The target is a hemerythrin-like domain-containing protein from Eubacteriales.

Target sequence: MERNNEGAEPMINEMVRKHHQQIRRAIQELQEDVYQEQEVVNNQLWIALRIGTLTGILNVHLKYEDEQLYPYLLQHPREEVRAISKVFKKEMGDLSLIFESYKDKYLKKPDELVKNSSQFIIDTNSILYEISKRVEKEEHELFPLLD

Starting minibinder sequence: MDPPSQGLKDMKKLGMSIDKLKEYALEAAGIKIDKIKKLYVDAVNPDPVTLSLNIDVEDDGIESSYLMVVDLRNPDNYKYTVERIS

All structures here are computed, and the effect of each swap is inferred from those predictions rather than measured.

## Variant 1: K38L/A43V

Both swaps sit in the binder's first strand, where K38 grazes the target's K108 and A43 rests on its T55. The variant is expected to be a stronger binder and becomes the parent sequence. L38 packs against target K108 and P110, while V43 keeps the T55 contact. Binder D2, S5 and L8 also pick up target R25, E29 and L49, respectively. Leucine plausibly suits the spot better than a lysine beside another lysine, but this pair does not separate the swaps.

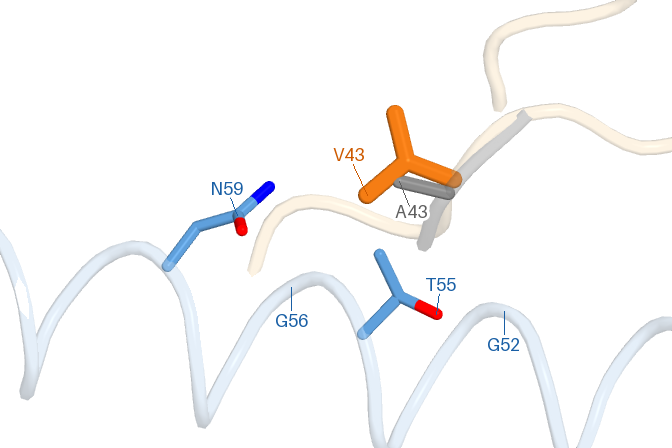
A43V near target G52, T55, G56 and N59, with the old side chain gray, the new one orange and target residues blue. Throughout, dashed lines are the polar contacts of just the one model drawn; only those that persist from model to model count as bonds in the text.

## Variant 2: Y40L/L51S

Binder Y40, in the first strand, lies against target K108, and L51, in the second, against target L49. Swapping both is predicted to be strongly deleterious. The model cannot place the binder with confidence. Shrinking two packing side chains probably removes too much nonpolar surface, though either could be responsible.

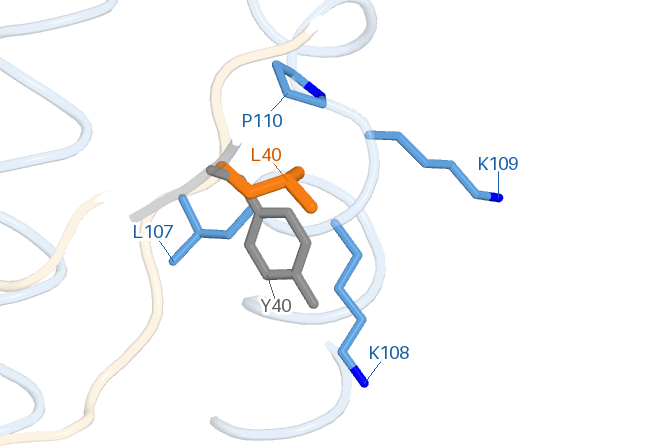
Y40L beside target L107, K108, K109 and P110.

## Variant 3: P46F/L51G

The binder's loop residue P46 sits on target G56 and V60, and its L51 covers target L49. This pair gives a poorer predicted binder. It docks differently, with F46 on target L49, G52 and T53 and G51 making no lasting contact. The ring may be filling in for the missing leucine, at the expense of the original arrangement.

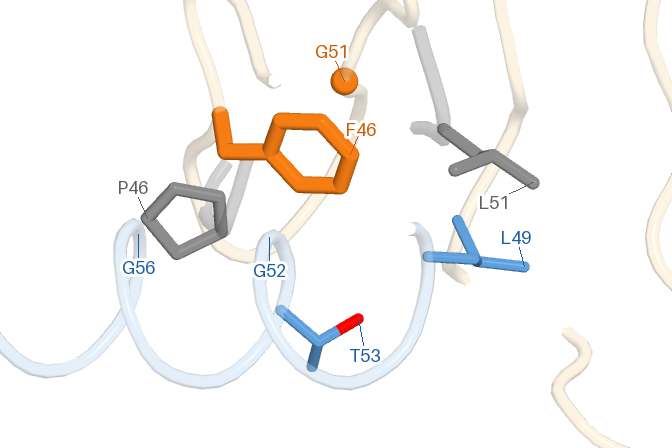
P46F and L51G with target L49, G52, T53 and G56.

## Variant 4: V44T

V44, in the binder's first strand, packs on target G52 and T53 and makes a backbone-to-backbone hydrogen bond with G52. With threonine here, the design is expected to be a much weaker binder. No reliable docking emerges. Threonine has nearly valine's shape, so the likely trouble is putting a hydroxyl where a methyl group lay against the target helix.

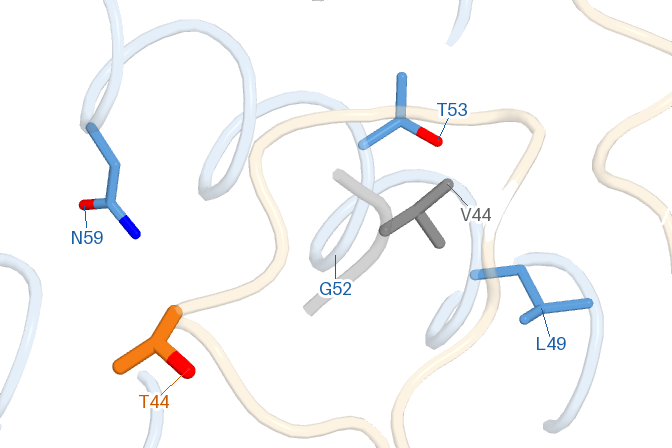
V44T with target L49, G52, T53 and N59.

## Variant 5: L8Y

L8, in the binder's first helix, leans on target L49 and R50. The swap is predicted to be deleterious. Y8 only brushes target N43, and the binder loses its D2 salt bridge to R25, its S5 hydrogen bond to E29 and its K12 packing on W46. The ring seems too bulky for leucine's place, unsettling the whole helix.

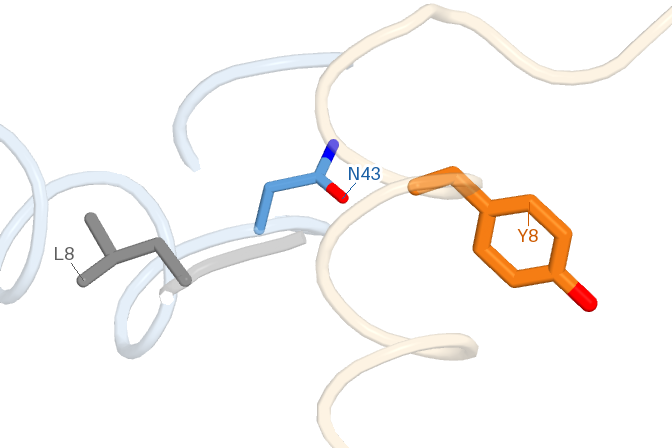
L8Y near target N43.

## Variant 6: P46R

Arginine replaces the binder's loop proline, which rests on target G56 and V60. The result is a far poorer predicted binder. The pose shifts, R46 just reaches target I57, and binder D2 loses its salt bridge to R25. A long, charged side chain probably cannot mimic proline's compact fit over a glycine.

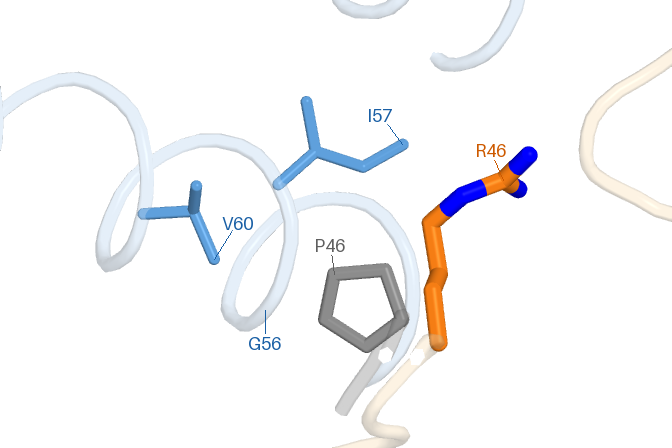
P46R with target G56, I57 and V60.

## Variant 7: M11V

M11, in the binder's first helix, packs against target W46. The valine version is expected to be a weaker binder. V11 touches target L45 and W46, but the binder moves and its D2, S5 and L8 give up R25, E29 and L49. The shorter, branched side chain may reach the tryptophan only by pulling the helix out of position.

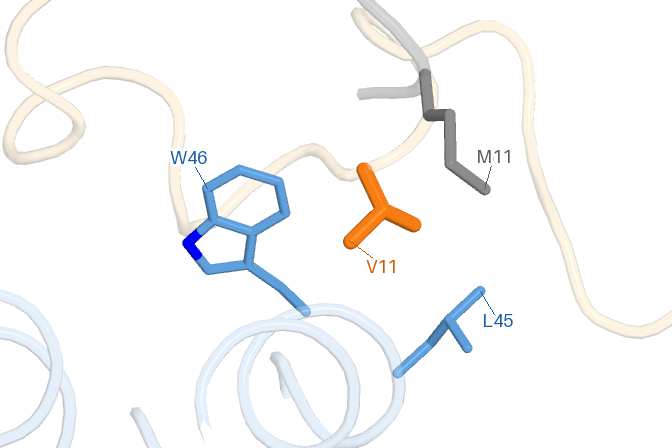
M11V beside target L45 and W46.

## Variant 8: V43A

Binder V43, which lies on target T55, returns to the starting alanine. The reversal is predicted to be beneficial, and it is carried forward. A43 still packs on T55, so the contacts do not explain the gain; a small residue may simply let the strand sit closer. The parent sequence now differs from the start by K38L alone, which credits the earlier improvement to the leucine.

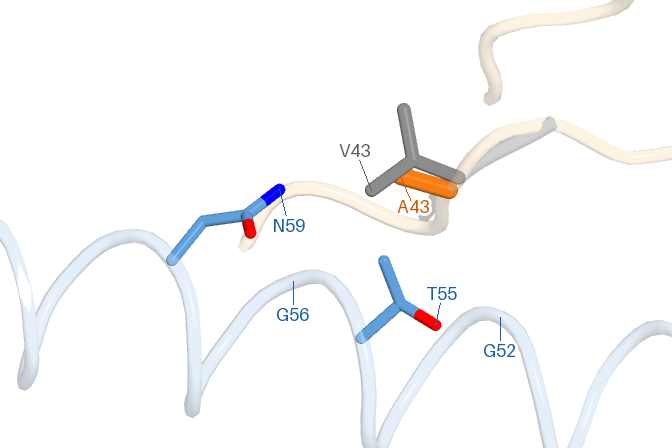
V43A with target G52, T55, G56 and N59.

## Variant 9: D2N/L38I

Near the binder's N-terminus, D2 forms a salt bridge with target R25, though it also lies near the like-charged E29. Binder L38 packs on target K108 and P110. Together the swaps give a much poorer predicted binder. I38 keeps both contacts, but N2 has no steady partner, and binder S5 and M11 let go of E29 and W46 as L8 picks up W46. The lost charge is the likelier cause, although neither swap is tested alone.

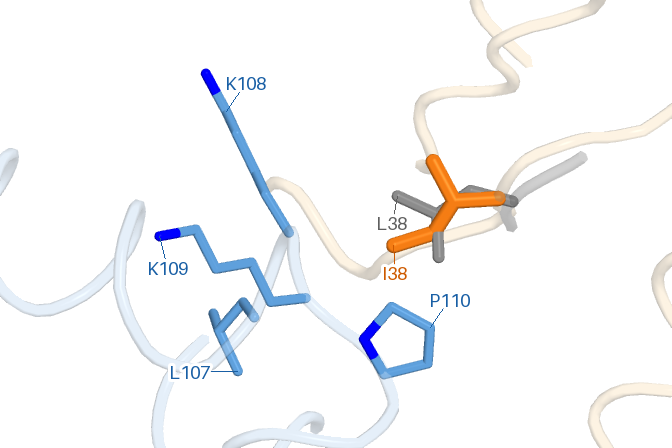
L38I against target L107, K108, K109 and P110.

## Variant 10: L38D

Aspartate takes the place of the binder leucine that packs on target K108 and P110. This variant is expected to be a weaker binder. D38 barely reaches K108 and leaves P110. Despite the nearby lysines, the site appears to reward nonpolar packing more than an opposite charge.

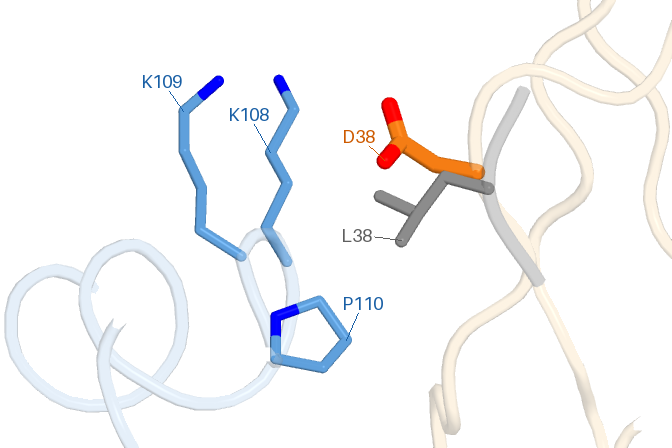
L38D near target K108, K109 and P110.

## Variant 11: M1E/S5Y

Binder M1 has no settled contact, while S5, in the first helix, hydrogen-bonds to target E29. The pair is predicted to be neutral, and the parent sequence stays. E1 forms a salt bridge with target R25. Y5 packs on target R25, E29 and T53 and hydrogen-bonds to the A26 backbone, and binder P4 settles onto T53. These extra contacts bring no net gain, perhaps because ordering a flexible terminus has its own cost.

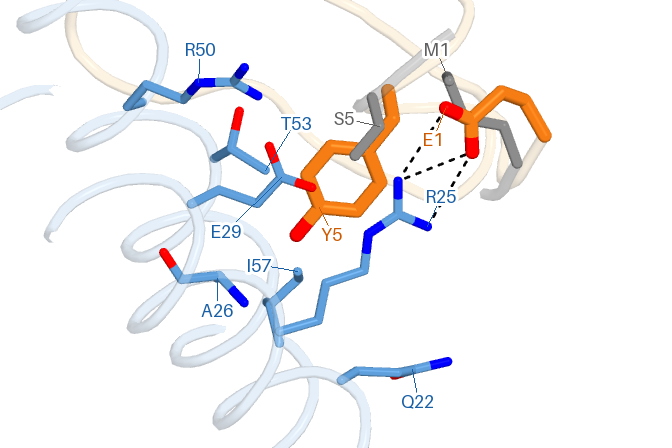
S5Y and M1E among target R25, A26, E29 and T53.

## Variant 12: L51R

Here the only swap is at the binder's second-strand leucine, which packs on target L49. Arginine is predicted to be severely deleterious, and the model finds no convincing complex. A charge is probably a poor partner for L49. Every variant lacking L51 has fared worse, and this one isolates the position.

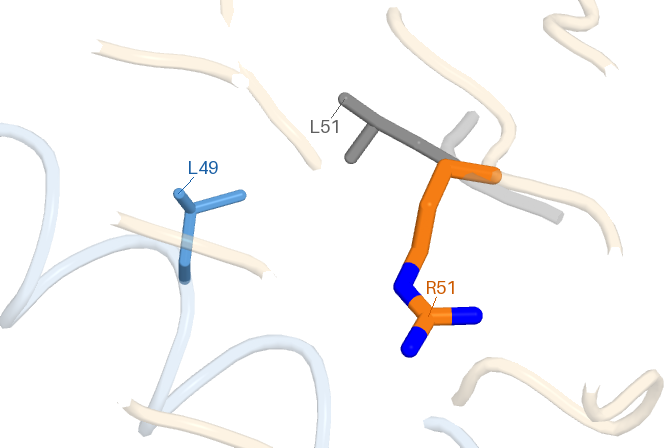
L51R beside target L49.

## Variant 13: S5D/K12Y

In the binder's first helix, S5 hydrogen-bonds to target E29 and K12 lies along target W46. A much weaker binder is expected from this combination. D5 gains a salt bridge to target R50 but sits close to the negative E29. Y12 stays on W46, which binder L8 and K9 now also touch, while M11 leaves it and L8 leaves R50. Charge repulsion, the repacking or both could be to blame.

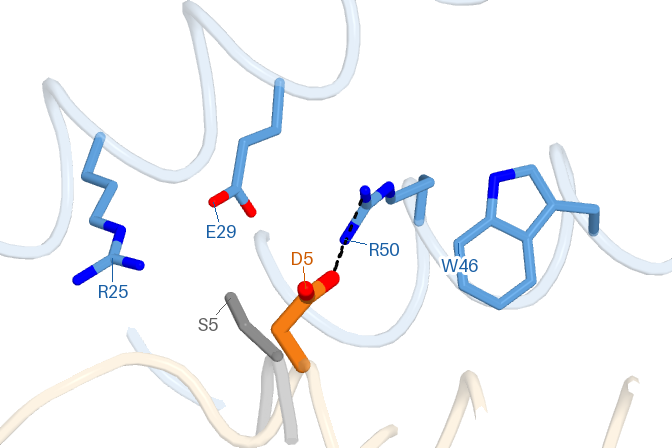
S5D among target R25, E29, W46 and R50.

## Variant 14: L8S/D42T

Binder L8 packs on target L49 and R50, whereas D42, in the first strand, only skims target T55. This is a far poorer predicted binder. T42 skims T55 as before, but S8 holds on to nothing, the pose shifts, and binder D2 and S5 lose R25 and E29. Serine is probably too small and polar to stand in for leucine, though D42T may contribute.

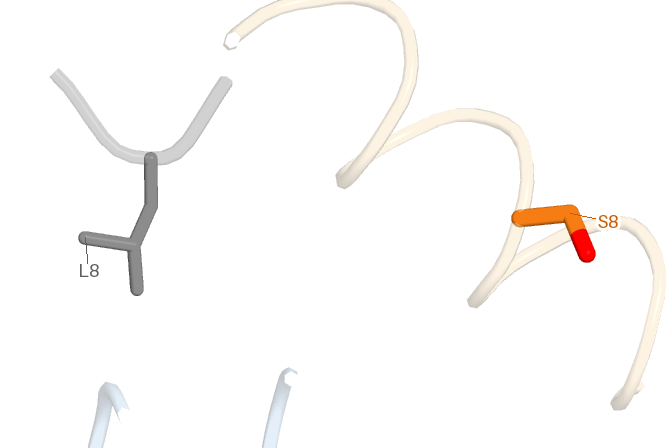
The L8S swap in the binder.

## Variant 15: K12L

Binder K12, which packs on target W46, now changes on its own. Leucine is predicted to be strongly deleterious. L12 touches target W46 and L49, and binder S5 gains a hydrogen bond to R50, but L8 trades R50 for W46 and M11 loses W46. Much the same rearrangement accompanies K12Y, suggesting that a bulkier hydrophobic group here displaces the methionine.

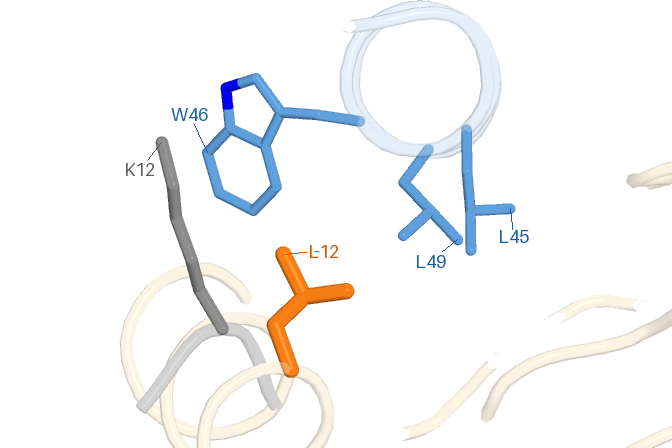
K12L with target L45, W46 and L49.

## Variant 16: P46F

Phenylalanine again replaces the binder proline on target G56 and V60, this time with L51 intact. The variant is expected to be a far weaker binder. F46 packs on target I57 instead, and binder S5, L8 and K12 lose E29, R50 and W46, respectively. Since arginine also fares badly, size or the loss of proline's rigidity seems to matter more than polarity.

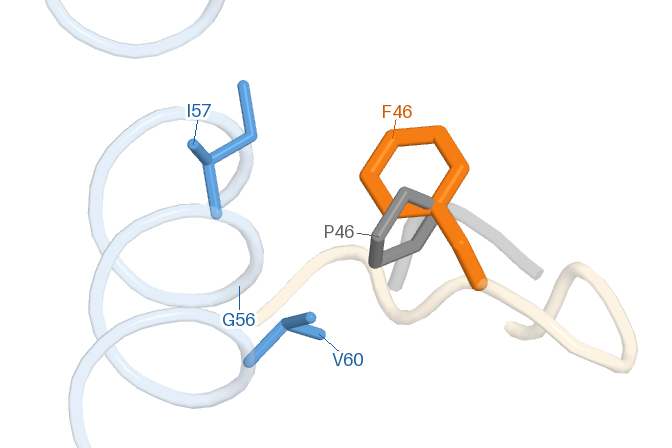
P46F with target G56, I57 and V60.

## Variant 17: L38V

This swap shortens the binder leucine lying on target K108 and P110. It is predicted to be neutral, so the parent sequence keeps leucine. V38 retains only P110, which suggests that nonpolar contact with the proline is the part that counts.

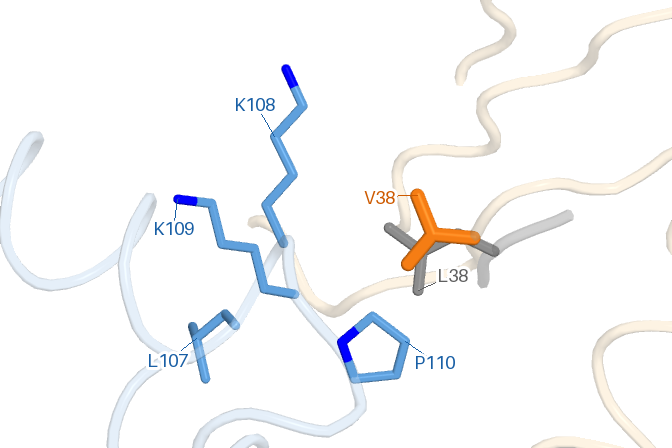
L38V near target L107, K108, K109 and P110.

## Variant 18: P4E/I18V

P4, in the binder's first helix, lightly touches target T53, and I18, in its second helix, does the same with target L45. The pair makes a poorer predicted binder. E4 has no steady contact, and V18 still grazes L45. Such small changes explain little; the cost may lie in the binder's own shape.

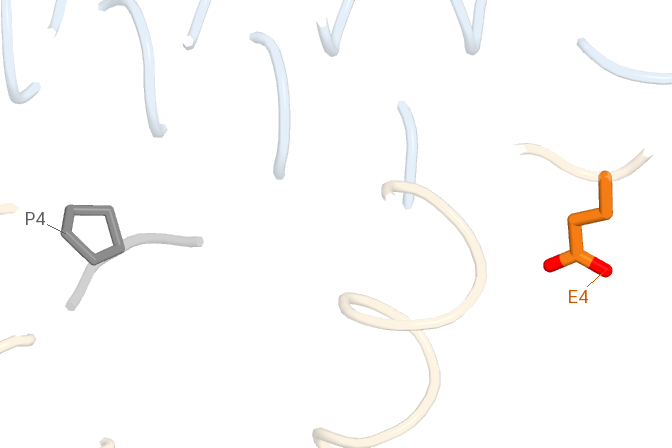
The P4E swap in the binder.

## Variant 19: L8Y/L38F

Aromatic rings replace two binder leucines: L8, on target L49 and R50, and L38, on target K108 and P110. The combination is predicted to be heavily deleterious. F38 spreads across target L107 to P110, and the Y8 backbone hydrogen-bonds to target N43, but binder D2, S5 and M11 lose R25, E29 and L49. L8Y was unfavorable alone in an earlier parent sequence, so the effect of F38 remains unclear.

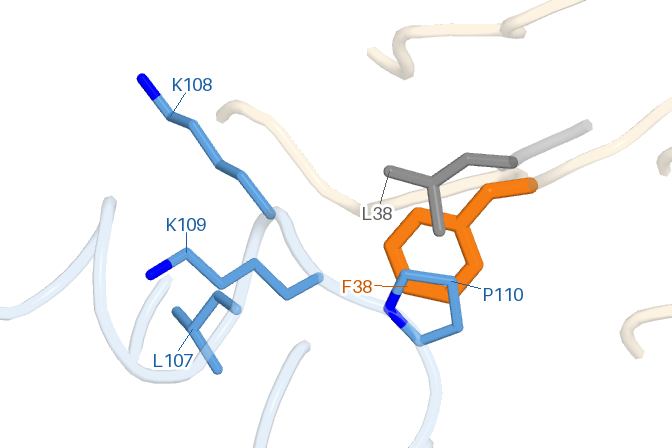
L38F against target L107, K108, K109 and P110.

## What the target wants

The best design is variant 8, which carries only K38L. It has a confidently modelled interface and is expected to be a much stronger binder than the start.

Final sequence: MDPPSQGLKDMKKLGMSIDKLKEYALEAAGIKIDKIKLLYVDAVNPDPVTLSLNIDVEDDGIESSYLMVVDLRNPDNYKYTVERIS

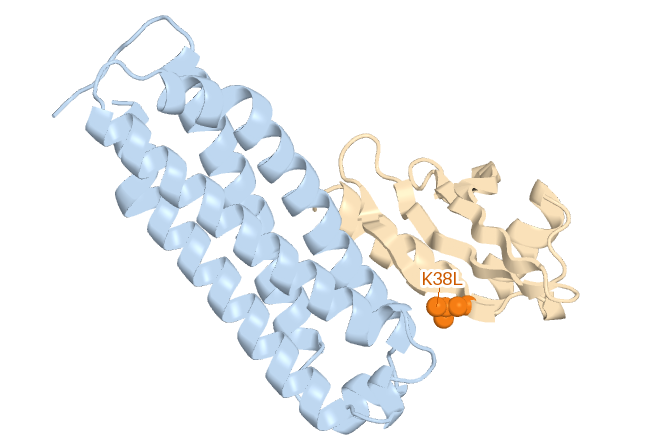
The final complex, with the target pale blue, the binder pale orange and the changed side chain, L38, as orange spheres.

The predictions favor a close, nonpolar fit along the target helix running from W46 to V60. On the binder, that means valine at 44 over target G52, alanine rather than valine at 43 against T55, and proline at 46 on G56 and V60. Binder V41 and L51 cover target L49. Beside target K108 and P110, position 38 does best with leucine or valine, with Y40 packing next to it.

In the binder's first helix, the predictions favor L8 on target L49 and R50, with M11 and K12 sharing target W46. The D2 salt bridge to target R25 and the S5 hydrogen bond to target E29 often vanish in poorer variants, although the N-terminus tolerates M1E/S5Y.

The swaps to avoid, by these predictions, are polar or charged groups at binder positions 38, 44 and 51, large side chains at 8 and 46, valine at 11, and leucine at 12. New contacts tend not to help when they displace the existing packing.